# Side-chain preferences of an antibody Fv directed at a DUF2249 protein

The target is a DUF2249 domain-containing protein from Pseudomonadota: MNDLLDLRALPAPEPMERVLDALDSLADGARLRVLLAREPHPLYGILARTGYRWRSEWQDDGCLVTIARNA

The starting binder is an antibody Fv: VH: QVQLVQSGAEVKKPGASVKVSCKASGYNKTLLRINWMRQAPGQGLEWMGWIDSKDGKTKYADKFQGRVTFTLDTSISTAYMELSRLRSDDTAVYYCARELKVVNALRYWGQGTLVTVSS VL: DVVMTQSPLSLPVTLGQPASISCRSSQSLVDSKGDAYLHWYLQKPGQSPQLLIYKVFLLASGVPDRFSGSGSGTDFTLKISRVEAEDVGVYYCMQGLYLPYTFGQGTKLEIK

Computed backbone of the complex, before any changes:
């Protein structure tokens, strides 16, 4: 089961470090759901090159990014 | 505000062993991958190896293979480094650091532990 | 082992002036996917090292934007656009692609 990680209150670049930290502890087959104040464009490059897939969705109060390890 | 707090300074005689602890706290006190480095007086940084809390796997630099052991106690968020058969040239400050594994960078560092080996 | 060579080893700088530190690796630090694993740390007097920049370009949290990194392959540079008194210390580059992880010799930045 994947918890929501709400990082909207953190100043850049701390949200990206927190996501990277959380991915390190992500169980095989699990998803990480992250709520961010802005779209994390630099993160996407890292995810693509390190074996993760993601989907982003804008909401009224932030950007929800759901991340999982590629199979 | 992840913090790594290391045990206090040690004075040892040649041939003895030392065990340094590294306790994690803050918003993510999971150990993850803990690296150990040392820094002899006036010298640069030297990587000793790492232990990964996910699977307990270790990697030791060849120089330390057979003399160093990394362990974890995840129930108290603490990593340990034990170095045996100490020599005077093992005198150094020993650091733990938690890696951001996705990028292989040493993000969070302990304050260091001075180990002095003298006869 | 990958040898990391820094230049200069001693860097006296006037406050407010720019500073530049070079780091060269004995092997490419770029993996098969094009990612480079070169990181910079600052060890201020009496302190443990702290991460400044990771993956060549990315600033760590709490690092002022007057710091920047550049480079590719085997040649990398750390720049400080305007040196402040708090920037004094020893700067280390580190490679994280090959085991053992290895550091440069350090560059001591001092205010003259």
């Amino acid at each position: 089961m994947n918890d929501l990680l709400d990082l909207r209150a953190l100043p850049a670049p701390e949200p990206m470090e927190r996501v990277l930290d959380a991915l390190d502890s992500l169980a095989d087959g699990a998803r990480l759901r992250v709520l961010l104040a802005r779209e994390p464009h630099p993160l996407y490059g890292i995810l693509a090159r390190t074996g993760y897939r993601w989907r982003s969705e804008w909401q009224d109060d932030g950007c929800l990014v759901t991340i999982a390890r590629n199979a | 505000q992840v913090q790594l707090v290391q045990s206090g300074a040690e004075v040892k005689k040649p041939g003895a062993s030392v065990k340094v602890s590294c306790k994690a706290s803050g918003y993510n006190k999971t150990l993850l991958r803990i690296n150990w480095m040392r820094q002899a007086p006036g010298q640069g940084l030297e990587w000793m190896g790492w232990i990964d809390s996910k699977d307990g796997k270790t990697k030791y630099a060849d120089k330390f293979q057979g003399r160093v052991t990394f362990t974890l106690d995840t129930s108290i968020s603490t990593a340990y480094m034990e170095l045996s058969r100490l020599r005077s040239d093992d005198t150094a400050v020993y650091y733990c650091a938690r890696e951001l594994k996705v990028v292989n960078a040493l993000r969070y560092w302990g304050q260091g532990t001075l180990v002095t080996v003298s006869s | 082992d990958v040898v990391m060579t820094q230049s200069p080893l001693s860097l006296p700088v006037t406050l407010g002036q720019p500073a530049s530190i070079s780091c060269r690796s004995s092997q490419s630090l770029v993996d098969s996917k094009g990612d480079a694993y070169l990181h910079w740390y600052l060890q201020k007097p009496g302190q443990s090292p702290q991460l400044l920049i990771y993956k060549v370009f990315l600033l760590a949290s709490g690092v002022p934007d007057r710091f920047s990194g550049s480079g590719s392959g085997t040649d990398f540079t750390l720049k400080i656009s305007r040196v402040e008194a708090e920037d004094v210390g020893v700067y280390y580059c580190m490679q994280g692609l090959y085991l053992p992880y290895t550091f440069g010799q350090g560059t001591k930045l001092e205010i003259k």

The site is largely helical, with acidic residues (Glu17, Asp21, Asp24) beside hydrophobic ones (Met16, Leu20). The heavy chain forms salt bridges to Glu17 and Asp21 and covers Leu20, while the light chain reaches Pro13, Glu14, Met16 and Arg49. Target residues carry no prefix; binder residues are marked H: (heavy) or L: (light) and numbered sequentially along each chain. All structures and binding effects described here are computed rather than measured.

## 1. H:Thr30 and L:Asp35

The first mutant changes H:threonine 30 to lysine in CDR-H1 and L:aspartate 35 to asparagine in CDR-L1. H:Thr30 has no stable target contact, whereas L:Asp35 lies against Arg49 and forms a salt bridge with it. The result is a large predicted gain over the starting design, and this mutant becomes the current lead.

H:Lys30 reaches Ser25. L:Asn35 stays against Arg49, trading the salt bridge for a hydrogen bond to its backbone. The backbone of L:Gly34 also bonds to Arg49, while L:Lys33 loses its close contact there. The reach of lysine or the hydrogen-donating amide of asparagine could explain the gain, but their contributions cannot be separated.

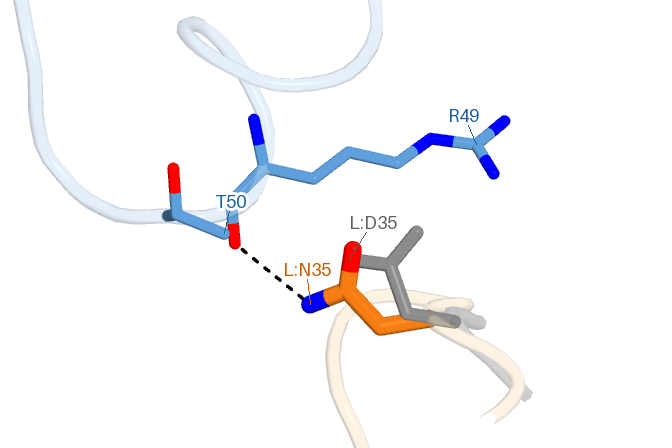
L:Aspartate 35 to asparagine beside Arg49 and Thr50, with the old side chain gray, the new one orange and target residues blue. Only one of the repeated predictions is pictured each time, with dashes for its possible hydrogen bonds; the discussion ignores those that don't recur across predictions.

## 2. H:Ala105

This mutant changes H:alanine 105 to valine, at a CDR-H3 position with no persistent target contact. The substitution is expected to enhance affinity and is carried forward.

Valine makes no lasting contact either. Elsewhere, L:Ser61 gains contact with Pro13 and L:Tyr54 leaves Leu20. The branched side chain may steady the loop, although the contacts offer no clear explanation.

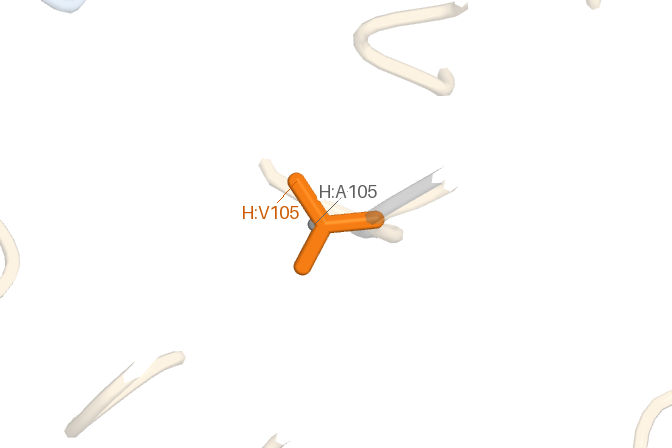
H:Alanine 105 to valine, with no target residue close enough to draw.

## 3. H:Val102 and L:Ser61

The substitutions are H:valine 102 to glutamate and L:serine 61 to aspartate. In CDR-H3, H:Val102 nestles among Leu20, Thr50 and Tyr52 and makes a backbone hydrogen bond to Asp24. In CDR-L2, L:Ser61 touches Pro13 and Glu14 and makes a backbone hydrogen bond to Glu17. The mutant falls far short of the current lead in silico and is set aside.

Its placement on the target is too uncertain to assign contacts. Plausibly, glutamate brings charge into a largely nonpolar recess, while aspartate is repelled by Glu14 and Glu17. Either or both could be responsible.

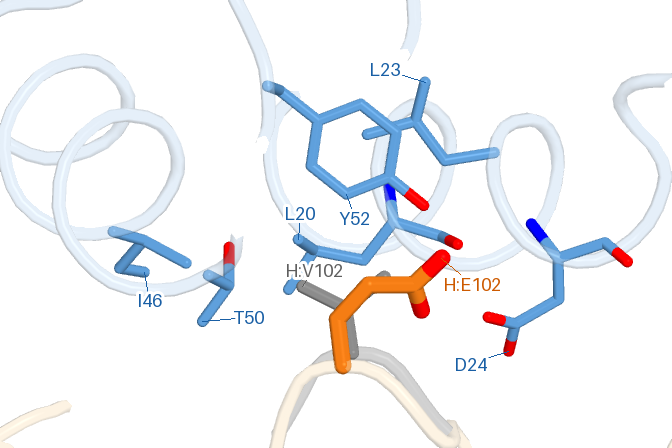
H:Valine 102 to glutamate, overlaid on the earlier design's pose, with Leu20, Leu23, Asp24, Ile46, Thr50 and Tyr52.

## 4. L:Lys55

Changing L:lysine 55 to aspartate reverses the charge of a CDR-L2 residue that rests against Ile46. This is predicted to be harmful, so the current lead keeps lysine.

Aspartate only grazes Ile46. An acid might seem attractive, since the lysine lies near the positive Arg49 in the starting design, but lysine's long hydrocarbon stem appears to matter more than that repulsion.

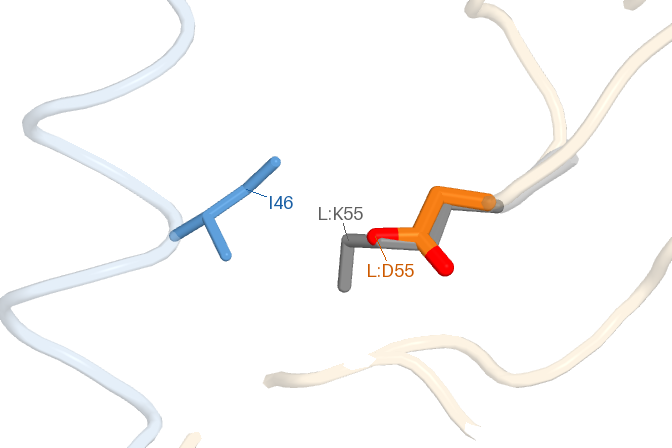
L:Lysine 55 to aspartate, shown with Ile46.

## 5. H:Leu100

The substitution of H:leucine 100 to valine shortens a CDR-H3 side chain lying across Leu20 and Asp21. A predicted loss follows, and leucine is retained.

Valine keeps Leu20 but no longer reaches Asp21. H:Val103 also loses its packing against Leu20, as does H:Arg107 against Glu17. New hydrogen bonds (H:Tyr27 to Arg18, L:Ser61 to Glu17) and the return of L:Tyr54 to Leu20 apparently fail to compensate. Valine is probably too short for this space.

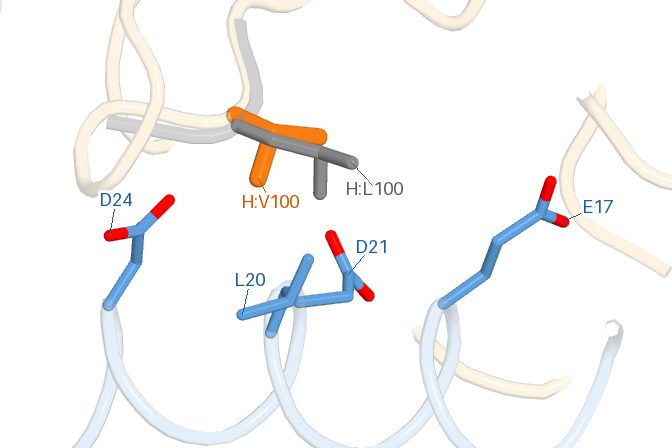
H:Leucine 100 to valine, shown with Glu17, Leu20, Asp21 and Asp24.

## 6. L:Lys33

In CDR-L1, the next mutant changes L:lysine 33 to glutamine. The lysine makes only glancing contact with Arg49. Predicted affinity is essentially unchanged, and the current lead stands.

Glutamine settles more closely against Arg49 and removes a positive charge near it. That this brings no clear benefit suggests a position that contributes little.

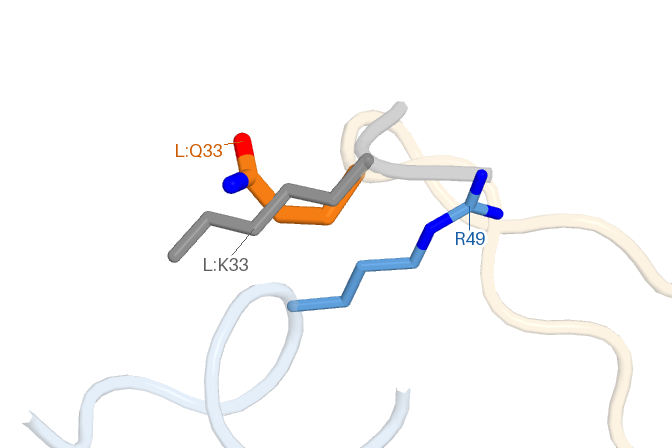
L:Lysine 33 to glutamine, shown with Arg49.

## 7. H:Leu100

Changing H:leucine 100 to phenylalanine enlarges the side chain that covers Leu20 and Asp21. The substitution is predicted to be harmless, though without advantage, and is not adopted.

The ring keeps both contacts and extends to Glu17, while L:Tyr54 replaces H:Val103 against Leu20. Taken with the valine mutant, this suggests that the position needs enough nonpolar bulk to span Leu20 and Asp21, with little reward for more.

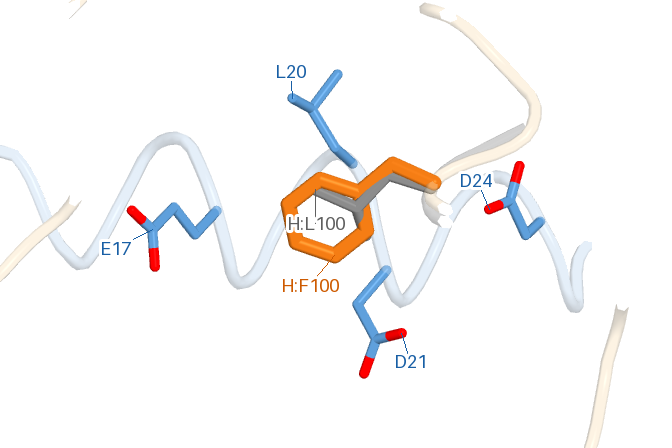
H:Leucine 100 to phenylalanine, shown with Glu17, Leu20, Asp21 and Asp24.

## 8. H:Val105 and L:Lys33

This mutant returns H:valine 105 to alanine and changes L:lysine 33 to asparagine. The valine has no stable target contact, and the lysine merely brushes Arg49. The pair is expected to reduce affinity, and neither substitution is kept.

L:Asn33 lies against Arg49 and hydrogen-bonds to its backbone, L:Tyr54 regains Leu20, and H:Ala105 has no steady partner. Because the loss comes despite added contacts, suspicion falls on the reversion, which undoes the substitution favored in mutant 2.

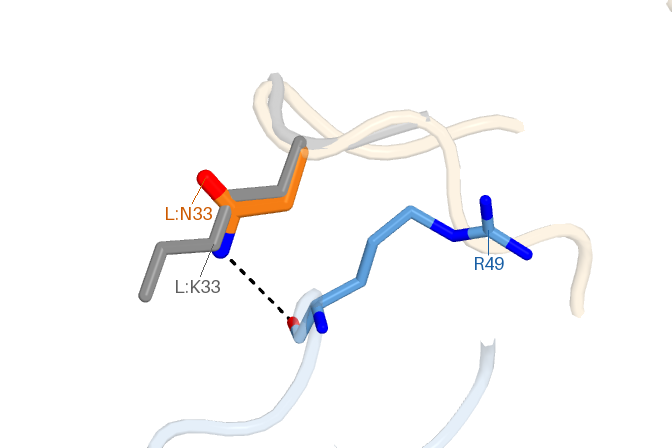
L:Lysine 33 to asparagine, shown with Arg49.

## 9. H:Leu32 and H:Leu100

Here H:leucine 32 to arginine is combined with H:leucine 100 to histidine. The former leucine, in CDR-H1, contacts Asp24 and Ser25; the latter spans Leu20 and Asp21. The predicted loss is large, leaving the current lead in place.

No reliable binding geometry emerges, so the explanation is tentative. Despite the nearby acids, these positions may need close nonpolar packing, which arginine and histidine supply poorly. The loss cannot be assigned to either alone.

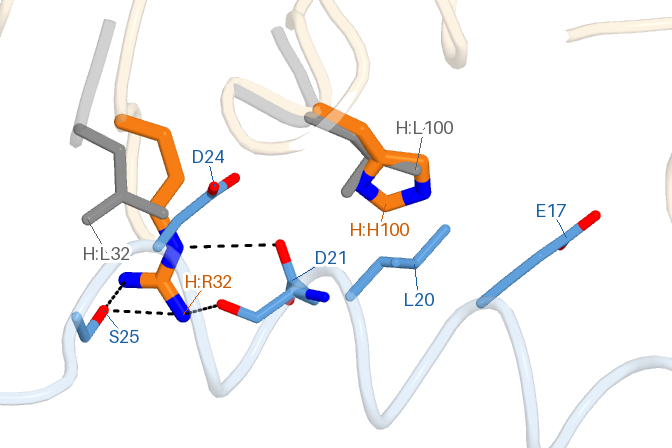
H:Leucine 100 to histidine and H:leucine 32 to arginine, shown with Glu17, Leu20, Asp21, Asp24 and Ser25.

## 10. L:Gly34

The substitution of L:glycine 34 to glutamine adds a side chain where CDR-L1 skims Arg49. In silico, the mutant performs about as well as the current lead, which is retained.

Glutamine also makes only marginal contact with Arg49. The loop seems to accommodate the larger residue without putting it to use.

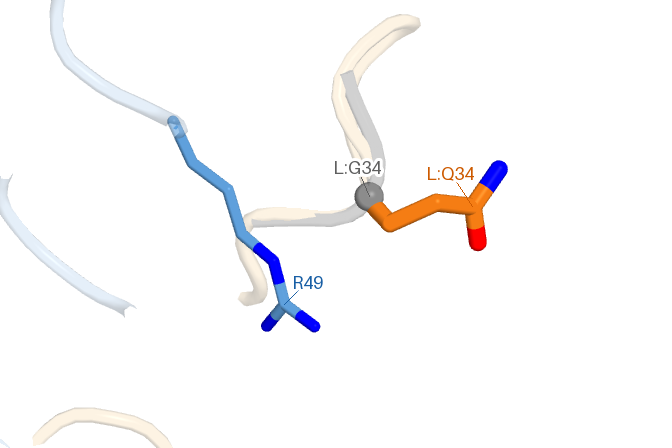
L:Glycine 34 to glutamine, shown with Arg49.

## 11. H:Leu100 and H:Val103

This CDR-H3 mutant pairs H:leucine 100 to phenylalanine with H:valine 103 to threonine. The leucine covers Leu20 and Asp21, and the valine sits against Leu20 and Ile46. The combination underperforms in silico and is dropped.

Phenylalanine again adds Glu17 to the leucine's contacts, but threonine scarcely reaches Leu20 or Ile46. H:Val102 loses its backbone hydrogen bond to Asp24, although H:Asn28 meets Asp21 and L:Tyr54 meets Leu20. Since phenylalanine alone is neutral, threonine is the likely cause: it resembles valine in shape but brings a hydroxyl to a hydrophobic patch.

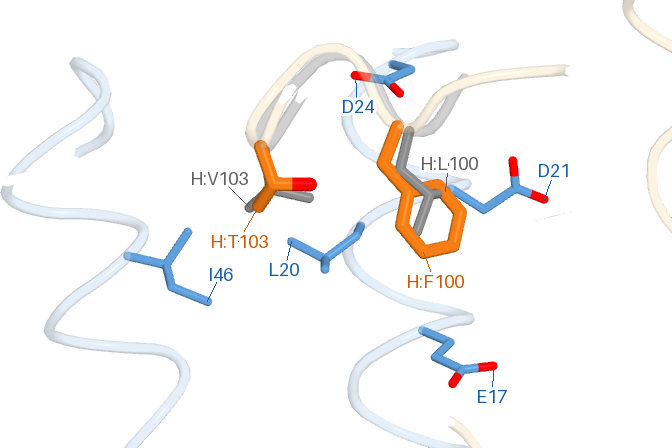
H:Leucine 100 to phenylalanine and H:valine 103 to threonine, shown with Glu17, Leu20, Asp21, Asp24 and Ile46.

## 12. H:Tyr27 and H:Arg98

The substitutions are H:tyrosine 27 to aspartate in CDR-H1 and H:arginine 98 to histidine in CDR-H3. The tyrosine leans on Arg18, and the arginine forms a salt bridge with Asp21. Together the changes are expected to reduce affinity sharply, and the current lead is unchanged.

H:Asp27 forms a salt bridge with Arg18, H:His98 offers Asp21 only a hydrogen bond, and H:Leu100 loses Leu20. The new ion pair apparently cannot replace the original one and the lost packing, though neither substitution is tested alone.

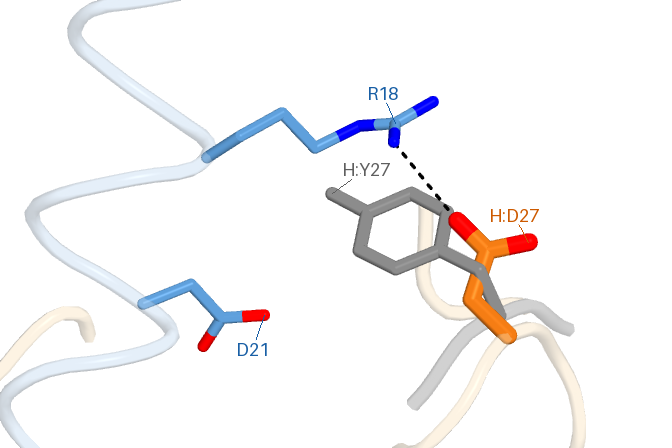
H:Tyrosine 27 to aspartate, shown with Arg18 and Asp21.

## 13. H:Arg107

Changing H:arginine 107 to tyrosine replaces a CDR-H3 residue that lies along Glu17 and forms a salt bridge with it. This is predicted to be very harmful, so arginine stays.

Tyrosine still touches Glu17 but cannot pair with its charge. L:Ser61 loses both its Pro13 contact and its backbone hydrogen bond to Glu17. Meanwhile H:Tyr108 contacts and hydrogen-bonds to Glu17, and H:Asn28 meets Asp21. Such neutral contacts seem a poor substitute for a positive partner at Glu17.

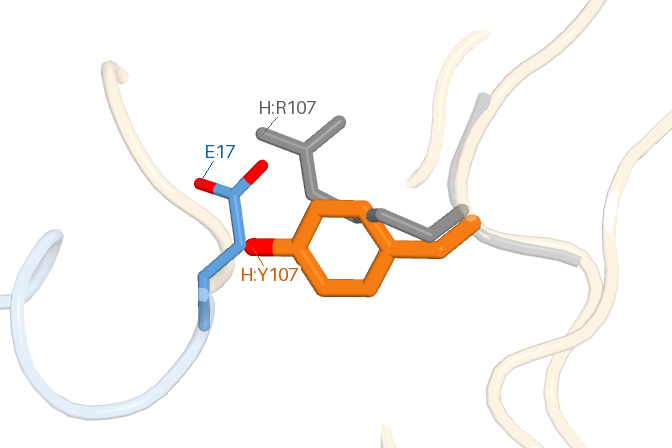
H:Arginine 107 to tyrosine, shown with Glu17.

## 14. L:Lys33

The change of L:lysine 33 to asparagine is now made alone, at a position in faint contact with Arg49. It is predicted to be neutral and is not carried forward.

Asparagine again hydrogen-bonds to the Arg49 backbone. The similar performance of lysine, glutamine and asparagine implies a tolerant position, and supports attributing the loss in mutant 8 to H:Ala105.

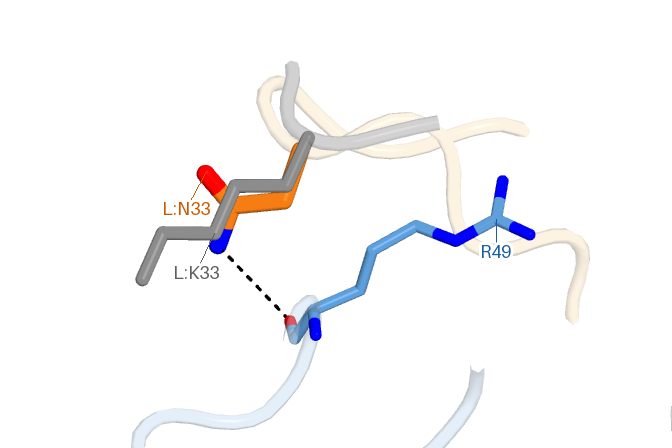
L:Lysine 33 to asparagine beside Arg49.

## 15. H:Asn104 and L:Ala36

This mutant changes H:asparagine 104 to arginine in CDR-H3 and L:alanine 36 to threonine in CDR-L1. Neither original residue contacts the target consistently. The mutant outperforms the current lead in silico and replaces it.

The new residues also lack stable target contacts, so direct interactions do not explain the gain. Arginine may complement the site's acidity at a distance, or either substitution may adjust its loop.

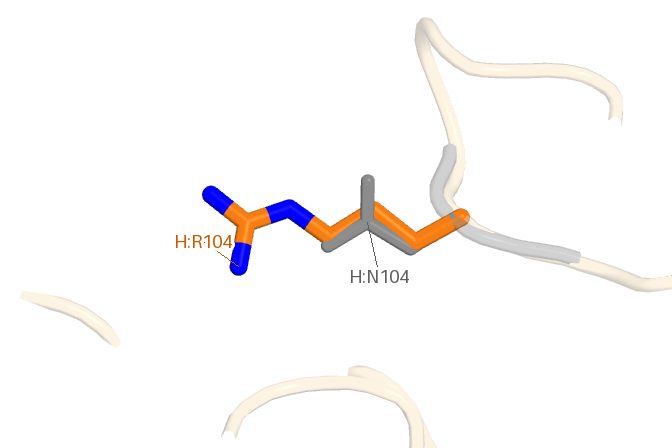
H:Asparagine 104 to arginine, with no target residue close enough to draw.

## The resulting design and the preferences of the site

Mutant 15 is the best design overall, with a large predicted gain over the start. It carries H:Lys30, H:Arg104, H:Val105, L:Asn35 and L:Thr36.

Its sequence is: VH: QVQLVQSGAEVKKPGASVKVSCKASGYNKKLLRINWMRQAPGQGLEWMGWIDSKDGKTKYADKFQGRVTFTLDTSISTAYMELSRLRSDDTAVYYCARELKVVRVLRYWGQGTLVTVSS VL: DVVMTQSPLSLPVTLGQPASISCRSSQSLVDSKGNTYLHWYLQKPGQSPQLLIYKVFLLASGVPDRFSGSGSGTDFTLKISRVEAEDVGVYYCMQGLYLPYTFGQGTKLEIK

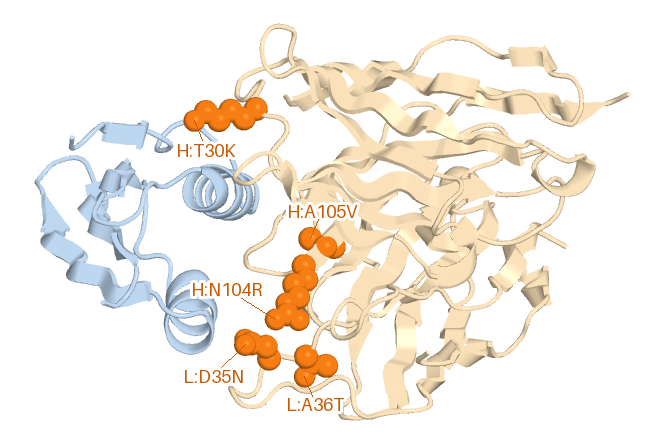
The whole final complex, with the target pale blue, the binder pale orange and side chains that differ from the start as orange spheres.

The predictions favor a nonpolar CDR-H3 center flanked by positive charges. Leucine or phenylalanine at H:100 spans Leu20 and Asp21, while valines at H:102 and H:103 cover Leu20, Ile46, Thr50 and Tyr52. H:Arg107 pairs with Glu17 and H:Arg98 with Asp21. Around this center, the favored designs keep H:Tyr27 on Arg18, H:Leu32 on Asp24 and Ser25, the long side chain of L:Lys55 near Ile46, and the small, neutral L:Ser61 near Glu14 and Glu17. The evidence for H:27, H:32, H:98, H:102 and L:61 comes only from paired substitutions.

At the margins, the predictions favor H:Val105, H:Lys30 together with L:Asn35, and H:Arg104 together with L:Thr36, while L:33 and L:34 tolerate the amides tried. They disfavor shortening H:100, bringing polar or charged groups into the nonpolar center, placing aspartate at L:55, and surrendering the arginine salt bridges, even when new contacts appear elsewhere.